A minibinder against a thioesterase domain

The starting design is a 71-residue minibinder directed at a thioesterase domain-containing protein from Pseudomonadota.

Target sequence: MSEFMQRFADLRDRKAYAEIVDALPYVKLMGTSMAEDEQGELRFELPFLQRNVGNTTLPALHGGLIGGFMESAAMIHLMWNRESLEAPKIVDFSLDYLRPGRPQTLFAQCEITKQGKRVAHVLIEAWQDDRSKPVAVARAHFLLTN

Starting design: MEFTKEEKKEALKFYKENREKFEEFQKSYEETGKGSLKFPASVFSYYILQKLFGGFPNPEQIEELEKELKQ

Predicted complex (target, then binder):
């Protein structure tokens, strides 16, 4: 197990959500936060931050920001729910953008739908006010190391 | 908010490999808020491009990035 994965496992055992985010520079740059919801499932939040808005005439979340947020959520979800020697490596990522991301908090949750020895498949939903009307849905494949 | 030279090179490679797909998607997404993309790799390069340029890059911005990376 790499030093990073050893540290991640310790942070996970202590539920040190903020330190996990701080250890992942892109996640920190986006302003992502994470915590377990009322059912004990990991949930991610991306607050609306002015530094993440590029279009002043149409104040909406960038597609690249939404995608990056969902990819990072999937990677953290995998590391949260399994032991790995190294961080999972993404090898396929498909996104459907269903609704514009409004200038407000974006939430995401993940589901591991297939998990072999070397590959995992993760579904990600991202939503704002109404989870039944997601802003985006995504599917990712990761290469795993044992 | 600085990206490394290696991150910028990776983002440039991502742009070049996916340029036409992205241009079509970006147009649809800006007009309707909808669209689909599939990437054979991480989407962080898409985020990096948008952060560097404040939006989807134009050819002049890409040329300037190429010049910067070659020194």
């Amino acid at each position: 197990m790499s030093e990073f994965m050893q540290r991640f496992a310790d942070l996970r055992d202590r539920k040190a959500y903020a330190e996990i985010v701080d250890a992942l520079p892109y996640v920190k740059l986006m302003g992502t936060s994470m915590a377990e919801d009322e059912q004990g499932e990991l949930r991610f939040e991306l607050p609306f931050l002015q530094r993440n808005v590029g279009n002043t005439t149409l104040p909406a979340l960038h597609g690249g920001l939404i995608g990056g947020f969902m990819e990072s959520a999937a990677m953290i979800h995998l590391m949260w729910n399994r032991e790995s020697l190294e961080a999972p490596k993404i090898v396929d990522f498909s996104l459907d953008y269903l609704r514009p991301g409004r200038p407000q908090t974006l939430f995401a949750q993940c589901e591991i739908t297939k998990q072999g020895k070397r590959v995992a498949h993760v579904l990600i939903e991202a939503w704002q006010d109404d989870r039944s009307k997601p802003v985006a849905v995504a599917r990712a494949h990761f290469l795993l190391t044992n | 908010m600085e990206f490394t030279k290696e991150e910028k090179k990776e983002a440039l490679k991502f742009y070049k490999e996916n340029r036409e797909k992205f241009e079509e998607f970006q147009k649809s997404y800006e007009e309707t808020g909808k669209g689909s993309l599939k990437f054979p790799a991480s989407v962080f390069s898409y985020y990096i491009l948008q952060k560097l340029f404040g939006g989807f890059p134009n050819p002049e911005q890409i040329e300037e990035l190429e010049k910067e990376l070659k020194q």

The binder's strand, Gly35 to Phe39, pairs backbone to backbone with the target strand at Phe93, Leu95 and Tyr97. A loop leads past target Glu71 into the binder's second helix, which lies across the target helices bearing Tyr26 and Gly64. Nothing here is measured: structures and outcomes alike come from a prediction model. Each mutant is made from, and compared with, the best design so far, called the incumbent. Substitutions are always in the binder.

Problem: Does Ser42 to Phe affect binding to the target?

Solution: It seems to: predicted binding weakens sharply, and the starting design stays. Ser42, in the loop after the strand, hydrogen-bonds to target Glu71. With Phe, the model cannot place the binder reliably. The ring cannot make that bond and is probably too bulky here.

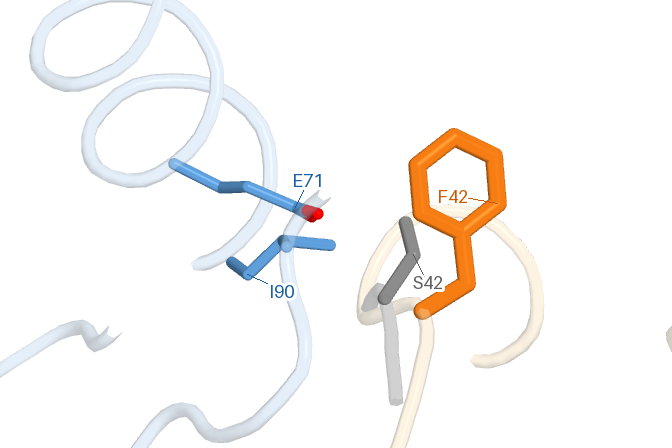
Ser42 to Phe beside target Glu71 and Ile90, with the old side chain gray, the new one orange and target residues blue. Throughout, dashed lines are the polar contacts of just the one model drawn; the discussion ignores those that don't recur across predictions.

Problem: Do Phe39 to Tyr and Phe44 to Arg together make a better binder?

Solution: No, a far worse one in the prediction, with no dependable placement. Phe39 pairs with target Phe93 and rests against Leu95, while Phe44, in the second helix, covers target Tyr26, Gly68, Glu71 and Ser72. Burying a hydroxyl or a charge could be costly, but the two effects cannot be separated. Both are dropped.

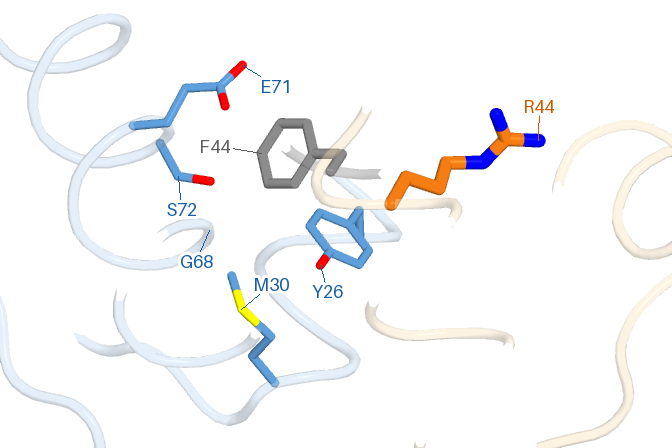
Phe44 to Arg, with target Tyr26, Met30, Gly68, Glu71 and Ser72.

Problem: Is the interaction likely to be reinforced by Tyr47 to Arg?

Solution: No, it is likely to be badly undermined, so Tyr47 stays. From the second helix, its ring lies against target Leu29, Met30, Gly64 and Leu65. Arg leaves the binder's position uncertain, presumably because a flexible, charged side chain suits this greasy patch poorly.

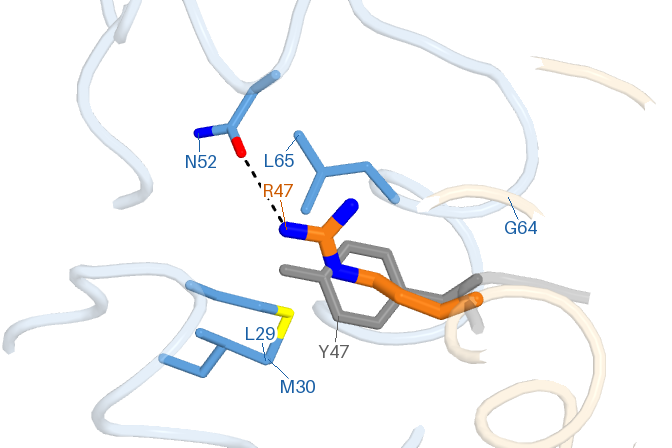
Tyr47 to Arg among target Leu29, Met30, Gly64 and Leu65.

Problem: Would Leu37 to Val leave the binder binding any differently from the incumbent?

Solution: No, the prediction is essentially the same, and Leu37 is kept. Val preserves the strand's backbone bond to target Leu95 and also nestles against that residue, while binder Lys38 reaches target Asp92. The pairing apparently accommodates either hydrophobic side chain.

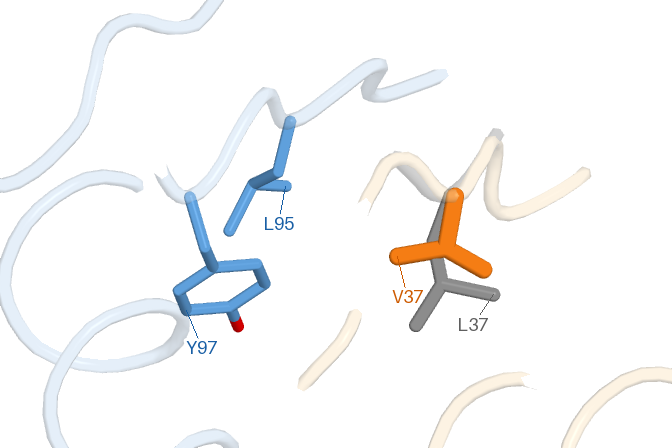
Leu37 to Val near target Leu95 and Tyr97.

Problem: After Tyr46 to Ser, does binding go down?

Solution: Yes, predicted binding goes down, and the mutant is set aside. Tyr46, in the second helix, covers target Gly63 and Gly64, whereas Ser only grazes Gly64. Glycines leave backbone exposed for a flat ring to lie on, and Ser is probably too small to cover it.

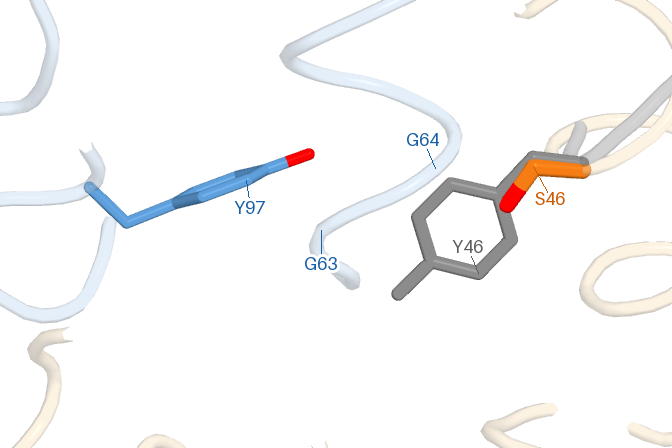
Tyr46 to Ser, with target Gly63, Gly64 and Tyr97.

Problem: Is Glu30 to Arg bad news for binding?

Solution: It is predicted to be neither good nor bad, and Glu30 remains. This first-helix residue just brushes target Leu58, and Arg finds no lasting partner, though binder Lys51 gains contact with target Leu29. Charge seems to matter little this far out.

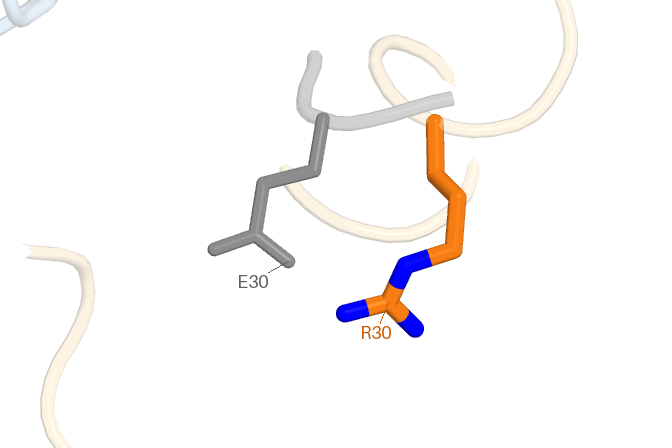
Glu30 to Arg, with no target residue close enough to draw.

Problem: Does Phe44 to Tyr affect binding?

Solution: It doesn't appear to in the model, so the incumbent stands. Tyr still meets target Tyr26, Gly68 and Glu71, but loses Ser72. The similar ring apparently does much the same job, and its hydroxyl brings no benefit.

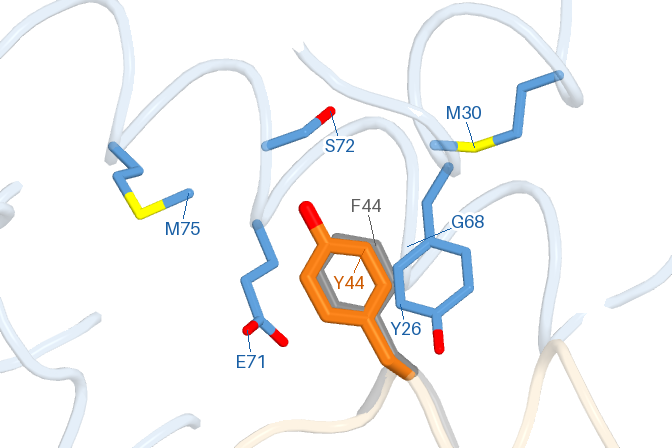
Phe44 to Tyr, with target Tyr26, Gly68, Glu71 and Ser72.

Problem: Do Phe3 to Trp and Gly33 to Val together make a better binder?

Solution: No, the model expects a far worse one and cannot settle on an arrangement. Phe3, near the N-terminus, sits against target Tyr26 and Leu29; Gly33, in the loop before the strand, skims target Tyr97 to Pro100. Trp might crowd its site, or branched Val might strain the loop, but neither is isolated. Both are discarded.

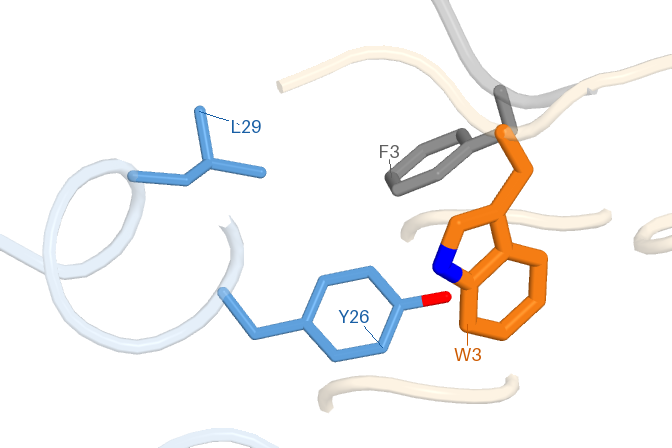
Phe3 to Trp, laid onto the earlier design's pose, beside target Tyr26 and Leu29.

Problem: Is the interaction likely to be reinforced by Gly33 to Trp?

Solution: No, it is likely left as is, and Gly33 stays. Where Gly hardly reaches the target, Trp leans on target Ala60 and Pro100, and binder Phe39 gains packing with target Phe93. The loop evidently has room for a large ring, yet the added contact brings no predicted gain.

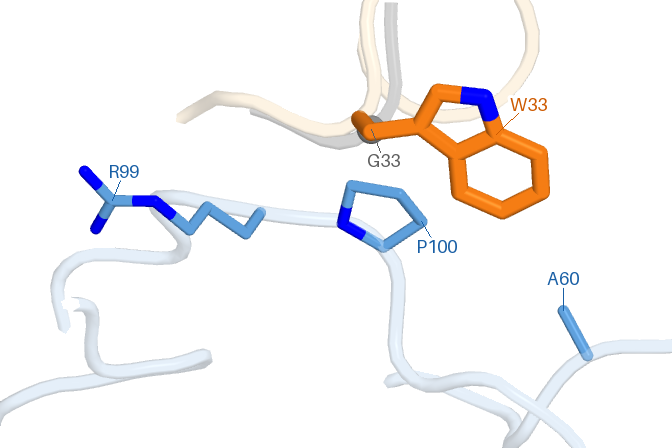
Gly33 to Trp near target Ala60, Arg99 and Pro100.

Problem: Would Ser36 to Asp leave the binder binding any differently?

Solution: Yes, much more weakly by prediction, so Ser36 is retained. This strand residue hydrogen-bonds to target Asp96, and the mutant has no trustworthy placement. Asp would set one negative charge against another, plausibly disrupting the strand pairing.

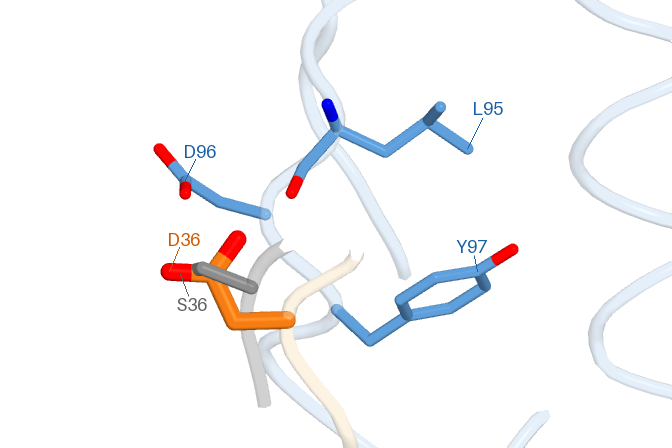
Ser36 to Asp, laid onto the earlier design's pose, with target Leu95, Asp96 and Tyr97.

Problem: After Lys34 to Ser, does binding go down?

Solution: No, predicted binding stays level, and the incumbent is unchanged. Both residues touch target Leu98 from the loop before the strand, suggesting that this contact needs neither length nor charge.

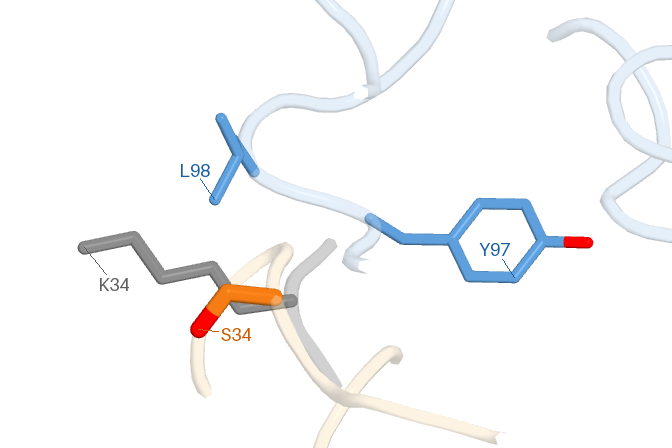
Lys34 to Ser beside target Tyr97 and Leu98.

Problem: Is Pro40 to Lys bad news for binding?

Solution: No, the prediction is good news, and this mutant becomes the incumbent. Pro40, just past the strand, grazes target Val91; Lys grazes both Val91 and Asp92. A positive charge near Asp92, or release from proline's rigid backbone, may help, though such faint contacts establish neither.

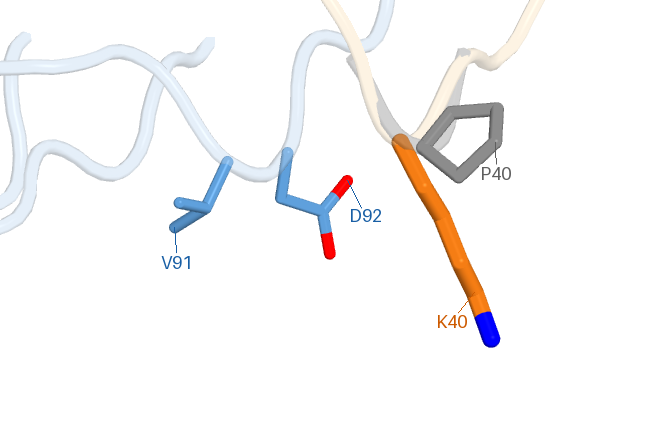
Pro40 to Lys near target Val91 and Asp92.

Problem: Does Ala41 to Glu affect binding?

Solution: It seems to: predicted binding improves, and Glu41 joins Lys40 in the incumbent. Either loop residue only brushes target Ile90, Val91 and Phe93, and binder Met1 loses its contact with target Leu29. The contacts do not explain the gain.

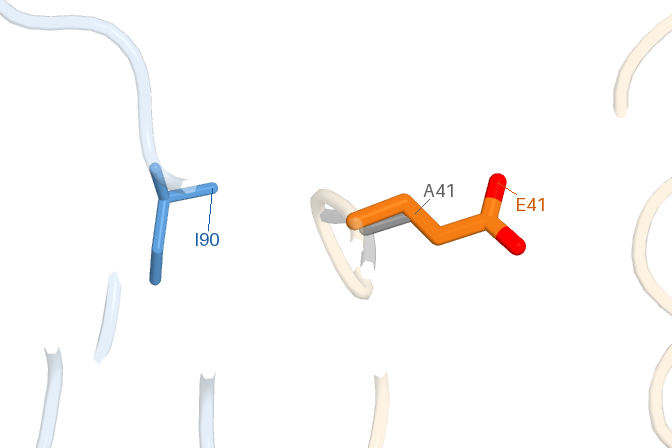
Ala41 to Glu beside target Ile90.

Problem: Does Ser42 to Glu make a better binder?

Solution: No, a far worse one is predicted, and Ser42 stays. The serine's hydrogen-bond partner, target Glu71, would now face another acid, and the model loses any clear docking position. Taken with the Phe mutant, this suggests that the site needs a small hydrogen-bond donor.

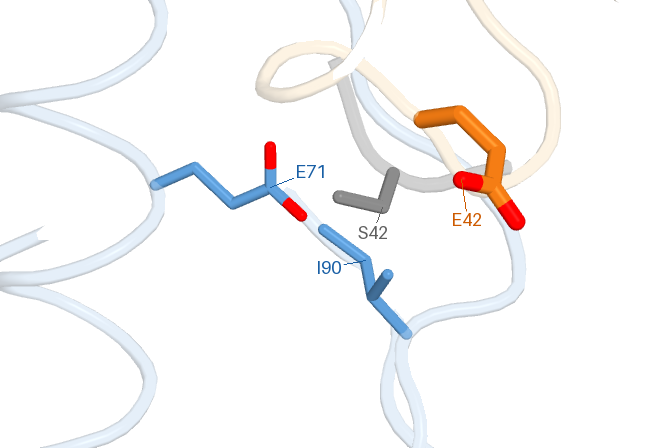
Ser42 to Glu, with target Glu71 and Ile90.

Problem: Is the interaction likely to be reinforced by Phe44 to Ile together with Tyr46 to Trp?

Solution: Yes, likely reinforced, and both enter the incumbent. Ile44 keeps target Tyr26 but gives up Met30, Gly68, Glu71 and Ser72. Trp46 still covers target Gly63 and Gly64 and extends to Tyr97. Binder Tyr29 also gains target Pro100, and binder Gln50 bonds to the backbone of target Leu65. A broader ring at 46 would fit the loss seen with Ser, but neither substitution can be credited alone.

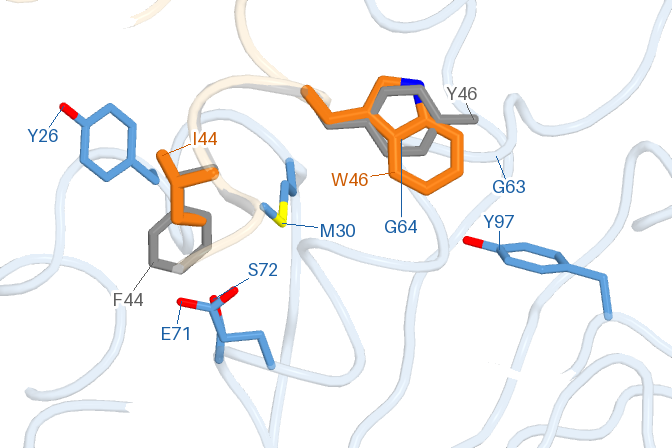
Phe44 to Ile and Tyr46 to Trp, with target Tyr26, Gly63, Gly64 and Tyr97.

Problem: Would Tyr29 to Leu leave the binder binding any differently?

Solution: No, essentially no differently in the model, so Tyr29 remains. From the first helix, Leu keeps target Tyr97 but loses Pro100, while binder Trp46 replaces Phe39 against target Leu95. Hydrophobic contact with Tyr97 may be enough here.

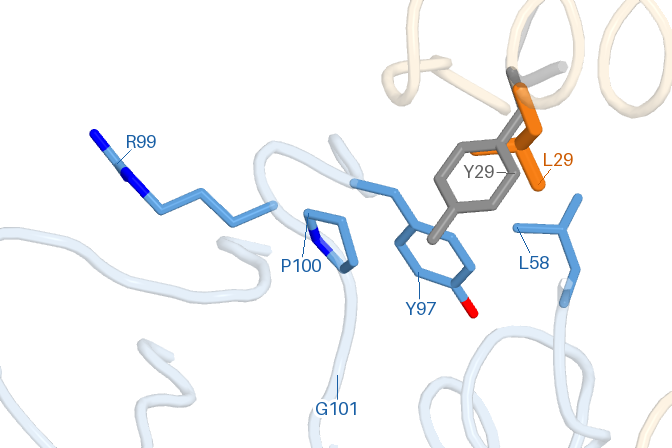
Tyr29 to Leu near target Tyr97 and Pro100.

Problem: After Lys40 to His, does binding go down?

Solution: No, predicted binding holds level, and Lys40 is kept. His turns a glancing contact with target Asp92 into a hydrogen bond, while binder Gln50 loses its bond to target Leu65. Since His is often neutral, a full positive charge may be unnecessary here.

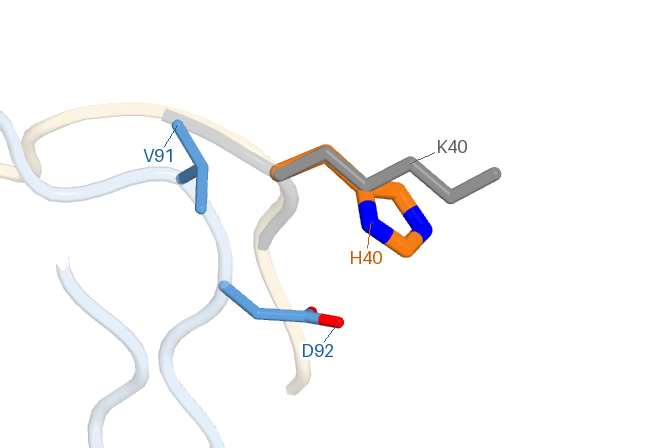
Lys40 to His beside target Val91 and Asp92.

The best design carries Pro40 to Lys, Ala41 to Glu, Phe44 to Ile and Tyr46 to Trp. It is predicted to bind far better than the start, with a confidently modelled interface.

Final design: MEFTKEEKKEALKFYKENREKFEEFQKSYEETGKGSLKFKESVISWYILQKLFGGFPNPEQIEELEKELKQ

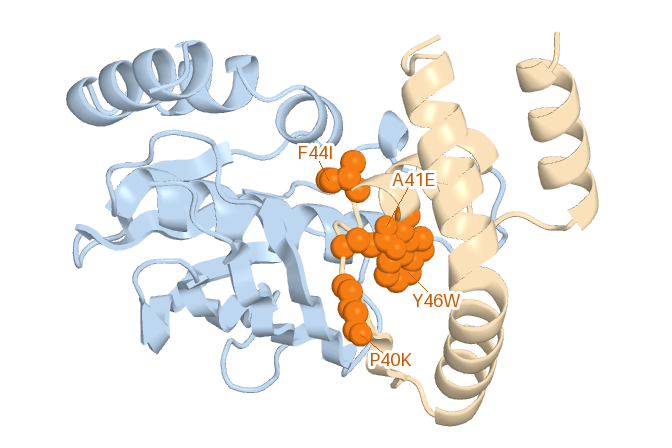
The final complex, with the target pale blue, the binder pale orange and side chains that differ from the start as orange spheres.

The predictions favor a binder strand paired with target Phe93, Leu95 and Tyr97, with small hydrogen-bond donors beside the target's acids: Ser36 at Asp96 and Ser42 at Glu71. In the second helix, they favor a large aromatic at 46 over target Gly63 and Gly64, and Tyr47 against target Leu29, Met30 and Leu65. Position 44, facing target Tyr26, accepts Phe or Tyr, or Ile when paired with Trp46. In the loop, Lys or His at 40 and Glu at 41 are preferred, for less certain reasons.

Binder positions 29, 30, 34 and 37 tolerate the alternatives tried, and extra contacts alone promise no gain. The predictions argue against acids at 36 or 42, bulk at 42, a small residue at 46 and Arg at 47, and against combining Tyr39 with Arg44 or Trp3 with Val33.